# Tuning a nanobody against a DUF4252 protein

Target, a DUF4252 domain-containing protein from Segatella salivae: MKRWLMLALVAFTCSVMFAQNNTDELISQYSKDKHVQYLRVPQFLLKAALTKLKSADAIELAQQVKGVRVLMLDNCGRHKRNSFRKDVNNLLTKGYQEFAKLKDADNDILVLAKGDEKLITEIGVLMTGEKGCKFAQITGEMNPKDISAMVETVMDM

Starting nanobody: QVQLQESGGGLVQAGGSLRLSCAASGSLSNVLFMGWYRQAPGKEREFVAAILPDGEPHYADSVKGRFTISRDNAKNTVYLQMNSLKPEDTAVYYCAVVKNVFTLNAYWGQGTQVTVSS

Predicted complex (target, then binder):
């Protein structure tokens, strides 16, 4: 009894120790699930598509963003969506900062950023609601002042 | 809401050809691009080809010269002509319509299996 409980506790704590340290690891783990929809937009396509919008904001964004990767967990069970949400929030202890927390009528939106006061290298956008769970990784060399415009672009569609 | 229906997958011998179709319906305004992705078992879903609203095509390096993406605007249908198929092209092929990658506004079809035998 006592030895079996000790083994169970060790196994449990080992599982917790495998938490993701960055958005790349998070995406790599979850993108392999067949119920998770994964989108990676190559930089050449992202630049071409944004330039076609002929918007000052889109052109500026295209200059700063190097890549976008999106996970959609809408077709996953509640337990996997909850585990994913917890894993994203754990990034706040791994060098990511909460840049914004927003609500619209249907969704809670958490924006994470990694970098410093002069340069942001990663942005994570978690959108959760009754209808699903989605996460976007945005990589680049981004000015913190321009992140507000980027968030508005995320919200505006 | 956008709905996507892929068709045209199947079994083909190496060096053969297939044509995939993706019929799109629903709200198709403000599309950033339409395209094709593929996923082999145990691998990450990867970009194959995209077509912009003005018809400009884009391809992954691995398929350039062998695959051709096109669109019939009247039918809201995107095609992927796949020539000179190789065993490494074996995957489930997914149609995608992307309106905005930053607002997470992307839509997928159910996928169609392509199997290339040696």
């Amino acid at each position: 009894m006592k030895r079996w409980l000790m083994l169970a506790l060790v196994a449990f704590t080992c599982s917790v120790m495998f938490a993701q340290n960055n958005t790349d690891e998070l995406i790599s783990q979850y993108s392999k699930d067949k119920h998770v929809q994964y989108l990676r937009v190559p930089q050449f396509l992202l630049k071409a598509a944004l330039t076609k919008l002929k918007s000052a904001d889109a052109i500026e964004l295209a200059q700063q963003v190097k890549g976008v990767r999106v996970l959609m967990l809408d077709n996953c069970g509640r337990h996997k969506r909850n585990s994913f949400r917890k894993d994203v929030n754990n990034l706040l202890t791994k060098g990511y900062q909460e840049f914004a927390k927003l609500k619209d009528a249907d969704n809670d939106i958490l924006v994470l950023a990694k970098g410093d006061e002069k340069l942001i290298t990663e942005i994570g956008v978690l959108m959760t609601g009754e209808k699903g769970c989605k996460f976007a990784q945005i990589t680049g060399e981004m000015n913190p002042k321009d992140i507000s415009a980027m968030v508005e672009t995320v919200m505006d569609m | 809401q956008v709905q996507l229906q892929e068709s045209g997958g199947g079994l083909v011998q190496a060096g053969g050809s297939l044509r995939l179709s993706c019929a799109a319906s629903g709200s198709l305004s403000n599309v950033l691009f339409m395209g094709w992705y593929r996923q082999a078992p145990g691998k990450e879903r990867e970009f194959v080809a995209a077509i912009l609203p003005d018809g400009e095509p884009h391809y992954a390096d691995s398929v350039k010269g062998r695959f051709t993406i096109s669109r019939d605007n009247a039918k809201n249908t995107v095609y992927l002509q796949m020539n000179s198929l190789k065993p490494e092209d074996t995957a489930v092929y997914y149609c995608a319509v992307v309106k905005n990658v930053f607002t997470l506004n992307a839509y997928w079809g159910q996928g169609t299996q392509v199997t290339v035998s040696s």

The target site includes a helical face bearing Phe44, Leu45, Ala48, Ala49 and Lys52, strands bearing Leu39, Val70, Met127 and Ala136, and the tail from Thr153 to Met157. Numbering is sequential along each chain, not by an antibody scheme, and every mutation is in the binder. All structures and effects here are computed, not measured.

## 1. T103F

Thr103, in CDR3, rests against target Val154. Can the T103F candidate out-bind the starting design in the prediction?

Result: Yes, it can, and it becomes the current lead. Phe103 keeps Val154 and adds target Ile109, while binder Phe102 leaves target Leu50. The ring probably buries more nonpolar surface than threonine can.

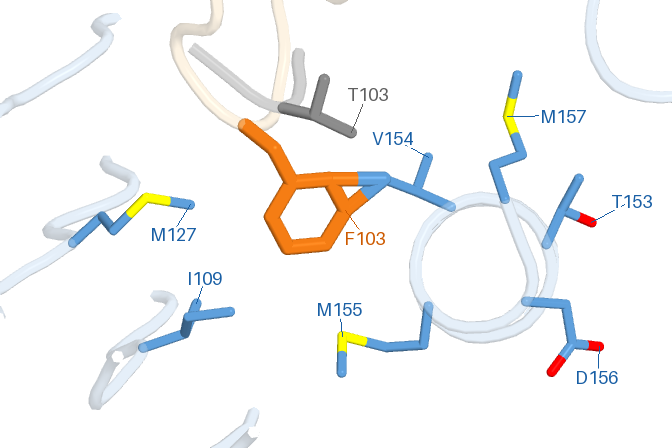
T103F near target Ile109, Met127 and Val154, with the old side chain gray, the new one orange and target residues blue. The close-ups each come from a single predicted structure, whose polar contacts are dashed; the description keeps to bonds found in a majority of the models.

## 2. A106K

Ala106, in CDR3, has no lasting contact with the target. Any predicted binding penalty from A106K?

Result: Yes, a large one. Lys106 reaches target Leu39 and Met72, but a long, charged side chain is probably hard to accommodate against these nonpolar residues.

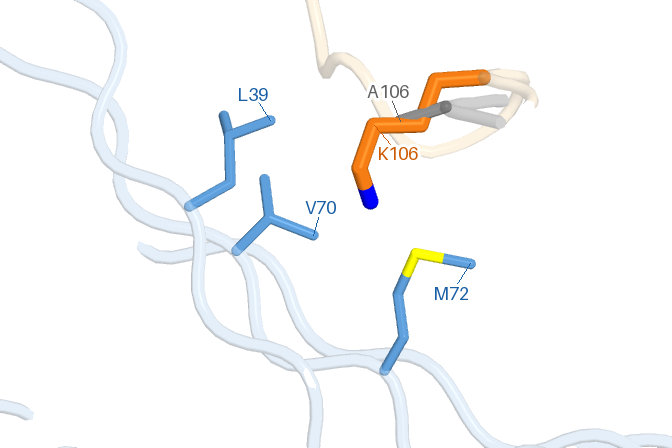
A106K beside target Leu39, Val70 and Met72.

## 3. F102R

Phe102, in CDR3, lies against target Leu61, Ile138, Met150 and Val154. Is F102R a predicted upgrade?

Result: Yes, an upgrade, and it is carried forward. The pose shifts, and Arg102 forms a backbone-to-backbone hydrogen bond with target Asp156. Binder Phe103 gains target Lys134 and Phe135, and binder Val98 gains Leu39, though some other contacts lapse. The benefit may come from reseating the loop more than from arginine's charge.

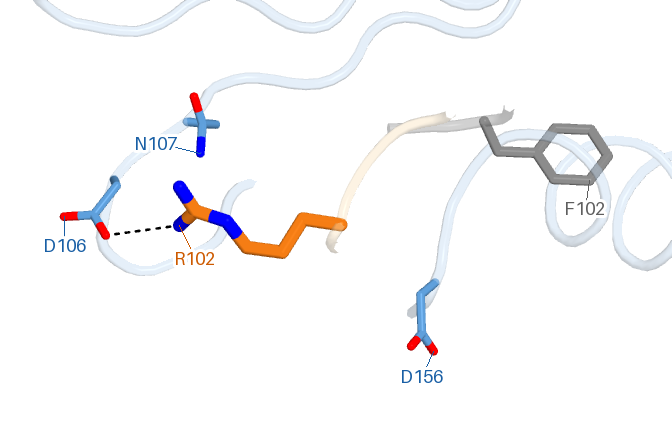
F102R near target Asp106, Asn107 and Asp156, with the old binder overlaid on the new pose.

## 4. R102A

Arg102 holds target Asp156 through its backbone. Is the R102A candidate expected to out-bind the current lead?

Result: No, it ties, so arginine stays. Ala102 only grazes target Met127 and Val154 to Asp156. In this background the long side chain seems dispensable, suggesting that removing phenylalanine drove the earlier gain.

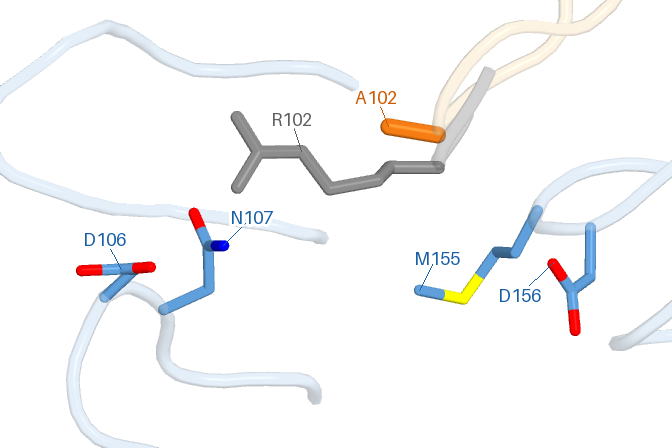
R102A near target Asp106, Asn107, Met155 and Asp156.

## 5. L52G

Leu52, in CDR2, sits on target Ala48 and Lys52. Does the model assign L52G a binding penalty?

Result: Yes, a penalty. Gly52 makes no stable contact, binder Glu56 loses its salt bridge to target Lys52, and binder Phe33 leaves Val41. Leucine likely both covers the helix and steadies its neighbors.

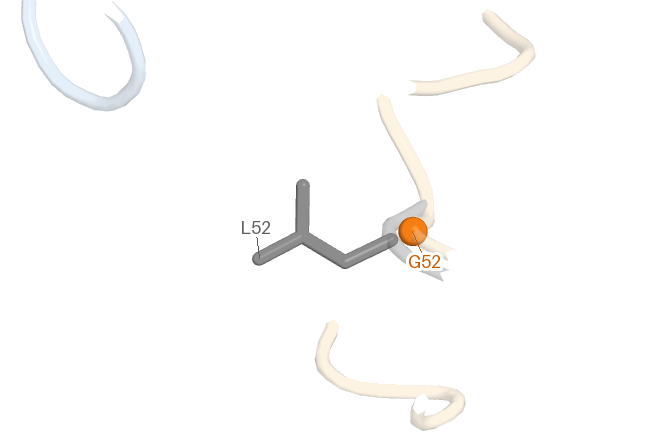
L52G, with the old binder overlaid on the new pose.

## 6. F103E

Phe103 now nestles among target Val70, Val125, Met127, Lys134, Phe135, Ala136 and Met155. Is F103E a computed upgrade?

Result: No, a steep downgrade. Glu103 merely brushes Lys134, and binder Arg102 and Leu104 lose their backbone hydrogen bonds to the target's tail. A carboxylate is costly to bury and probably cannot stand in for the ring in this mostly hydrophobic pocket.

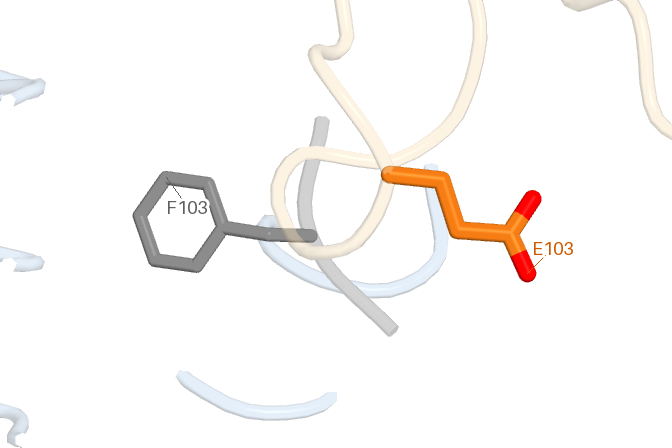
F103E, with the old binder overlaid on the new pose.

## 7. N100I

Asn100, in CDR3, hydrogen-bonds to the backbone of target Thr153 and Asp156. Can the N100I candidate out-bind the current lead in the model?

Result: No, it ties, and asparagine stays. Ile100 leans on target Val154, Met155 and Asp156, while binder Arg102 loses its bond to Asp156. New packing may offset the lost hydrogen bonds.

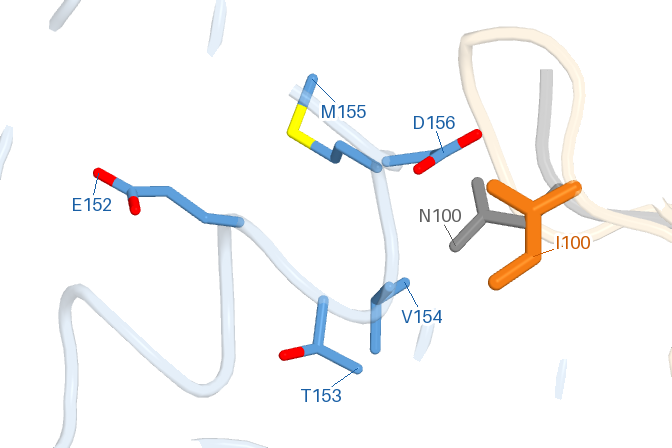
N100I beside target Glu152 to Asp156.

## 8. E56D

Glu56, in CDR2, forms a salt bridge with target Lys52. Any expected binding penalty from E56D?

Result: None, and no bonus either, so glutamate stays. Asp56 keeps the bridge and also lies against the lysine, which is apparently flexible enough to meet either acid.

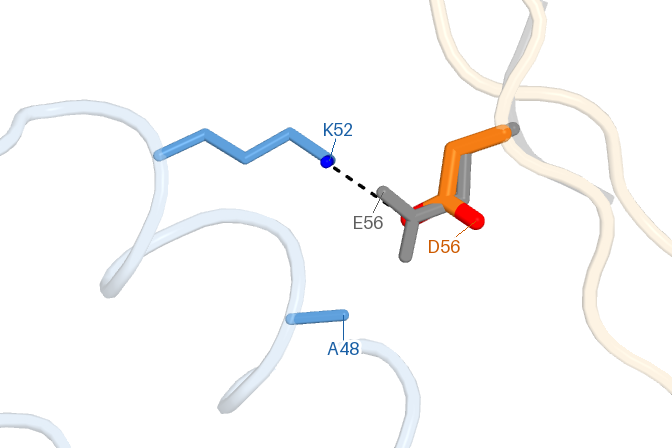
E56D beside target Ala48 and Lys52.

## 9. N100V

Asn100 still bonds to the target backbone at Thr153 and Asp156. Is N100V a predicted upgrade?

Result: No, more of a sidegrade, and it is not kept. Val100 exchanges those bonds for contact with target Met155. As with isoleucine, nonpolar contact seems to serve about as well as the amide.

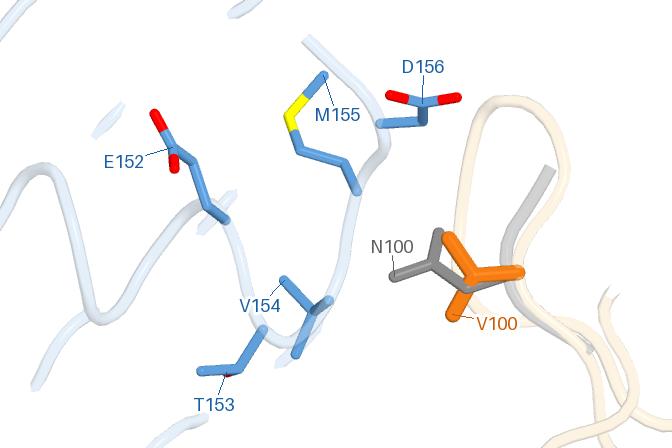
N100V beside target Glu152 to Asp156.

## 10. L52Y

Binder Leu52 covers target Ala48 and Lys52. Is the L52Y candidate predicted to out-bind the current lead?

Result: No, it falls far short. Tyr52 meets target Phe44 instead, binder Phe47 and Ala50 lose Leu45, and binder Phe33 trades Val41 for Pro42 and Phe44. The ring seems too bulky for leucine's place, displacing the packing along the helix.

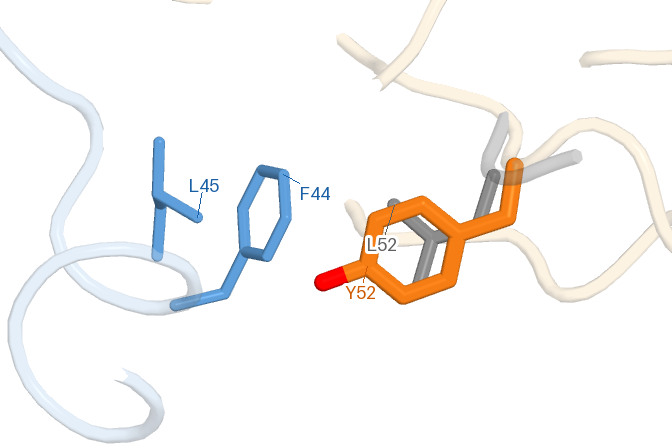
L52Y near target Phe44 and Leu45, with the old binder overlaid on the new pose.

## 11. H58L

His58, in CDR2, touches target Phe44, Leu45 and Ala48. Any computed binding penalty from H58L?

Result: None; it's a bonus, and this candidate becomes the current lead. Leu58 contacts Phe44 and Ala48, and binder Leu52 gains Ala49. In CDR3, Phe103 gains a backbone hydrogen bond to target Met155 as Leu104 releases Val154. Leucine plausibly suits the oily helix face better than polar histidine.

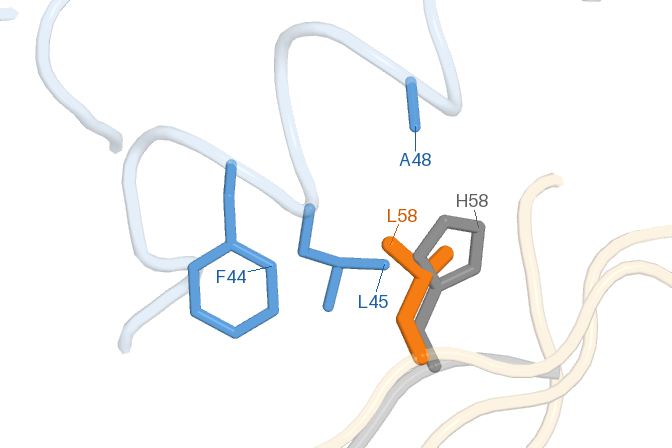
H58L beside target Phe44, Leu45 and Ala48.

## 12. L52S

Binder Leu52 now spans target Ala48, Ala49 and Lys52. Does the model see L52S as an upgrade?

Result: No, a major downgrade. Ser52 finds no steady partner, and binder Phe33, Ala50 and Asp54 lose their packing on target Val41, Leu45 and Lys52, respectively. Together with glycine and tyrosine, this suggests a need for a medium-sized hydrophobic side chain.

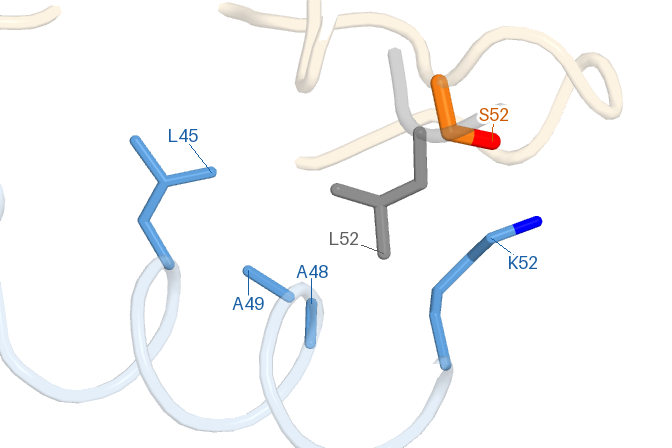
L52S near target Leu45, Ala48, Ala49 and Lys52.

## 13. F103V

Phe103 contacts target Met127, Lys134, Phe135, Ala136 and Met155, and bonds to the Met155 backbone. Can the F103V candidate out-bind the current lead in the prediction?

Result: No, it falls short. Val103 touches target Ala136, Val154 and Met155 and makes backbone hydrogen bonds with Val154 and Met157, but misses Met127, Lys134 and Phe135. Though hydrophobic, valine is probably too small to fill the pocket.

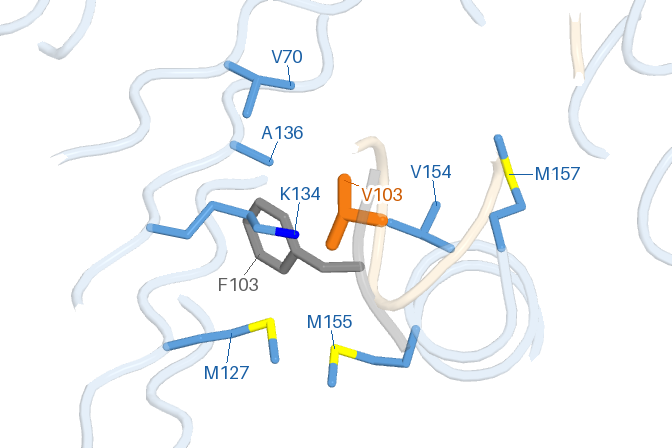
F103V among target Met127, Ala136, Val154, Met155 and Met157.

## 14. F103S

Phe103 sits between the target's strands and its Met155. Any predicted binding penalty from F103S?

Result: Yes, a heavy one. Ser103 touches only target Asp156, and binder Asn100 and Arg102 lose hydrogen bonds to the tail. Serine offers neither bulk nor much nonpolar surface, which may explain why it fares worse than valine.

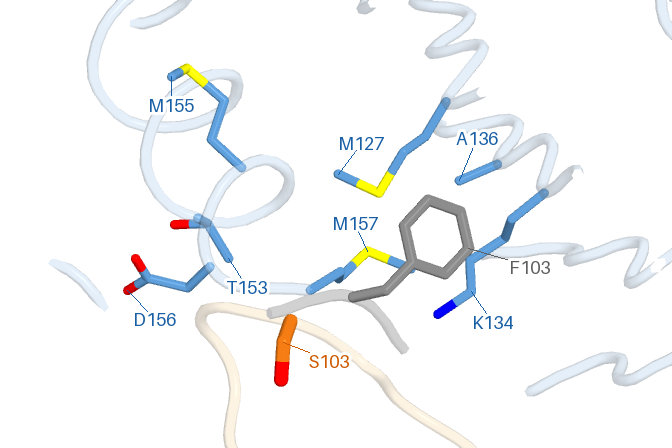
F103S near target Met127, Lys134, Ala136, Met155 and Asp156.

## 15. R102S

In the current lead, Arg102 forms a salt bridge with target Asp104 and a backbone hydrogen bond to Asp156. Is R102S an expected upgrade?

Result: No, a downgrade. Ser102 bonds through its backbone to target Lys134 instead, and binder Asn100 and Phe103 lose their bonds to Thr153 and Met155. Losing the salt bridge may matter: the lead in which alanine tied did not have it. The two backgrounds differ, however, so the comparison is indirect.

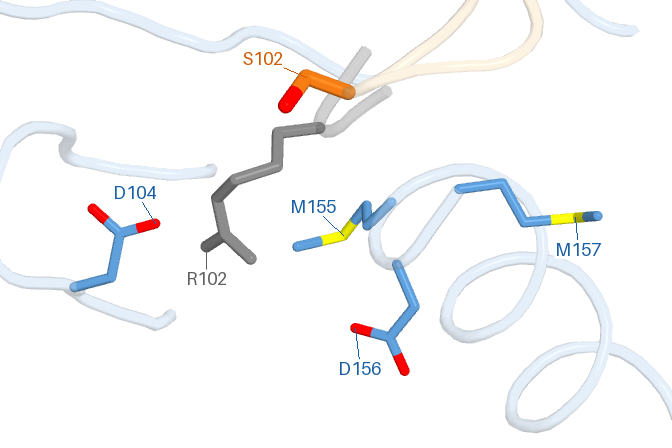
R102S near target Asp104, Met155, Asp156 and Met157.

## 16. A106L

Ala106 now touches target Leu39. Is the A106L candidate predicted to out-bind the current lead?

Result: No, it falls far short. Leu106 reaches target Gln37, Tyr38, Leu39, Val70 and Met72, yet binder Arg102, Leu104 and Asn105 lose their holds on Asp156, Val68 and Lys134, respectively. Since lysine also fares badly, bulk here probably pushes CDR3 out of position, whatever its charge.

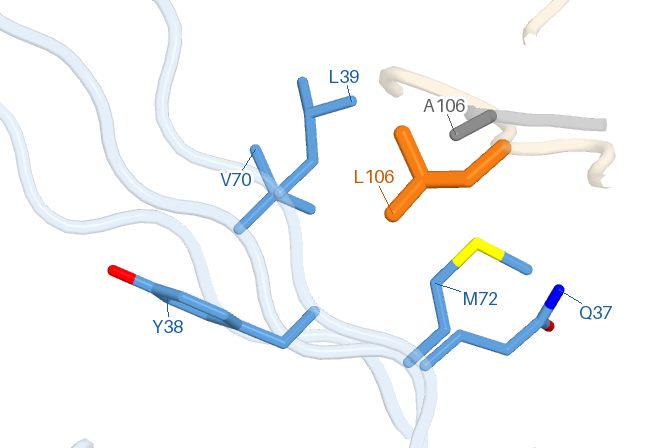
A106L among target Gln37, Tyr38, Leu39, Val70 and Met72.

## What this target wants

The best design carries H58L, F102R and T103F. It is predicted to bind far better than the start, with a confidently modelled interface.

Final nanobody: QVQLQESGGGLVQAGGSLRLSCAASGSLSNVLFMGWYRQAPGKEREFVAAILPDGEPLYADSVKGRFTISRDNAKNTVYLQMNSLKPEDTAVYYCAVVKNVRFLNAYWGQGTQVTVSS

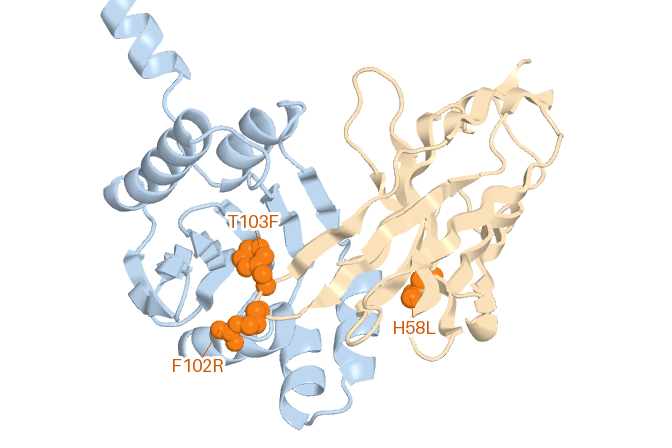
The final complex, with the target pale blue, the binder pale orange and the mutated side chains as orange spheres.

The predictions favor two hydrophobic anchors. Phenylalanine at binder position 103 fills the pocket around target Met127, Phe135, Ala136 and Met155, while leucines at 52 and 58 cover the helix from target Phe44 to Lys52. Binder Phe33, Tyr37, Phe47 and Trp108 add contacts along target Gln37 to Leu45, though none is tested by mutation.

Around the anchors, the predictions favor arginine over phenylalanine or serine at 102, although alanine ties in an earlier lead. Either acid serves at 56, opposite target Lys52, and position 100 accepts asparagine, isoleucine or valine.

The changes to avoid, by these predictions, are small or acidic residues at 103, tiny residues or tyrosine at 52, and bulk in place of Ala106, where touching more of the target does not make a better design.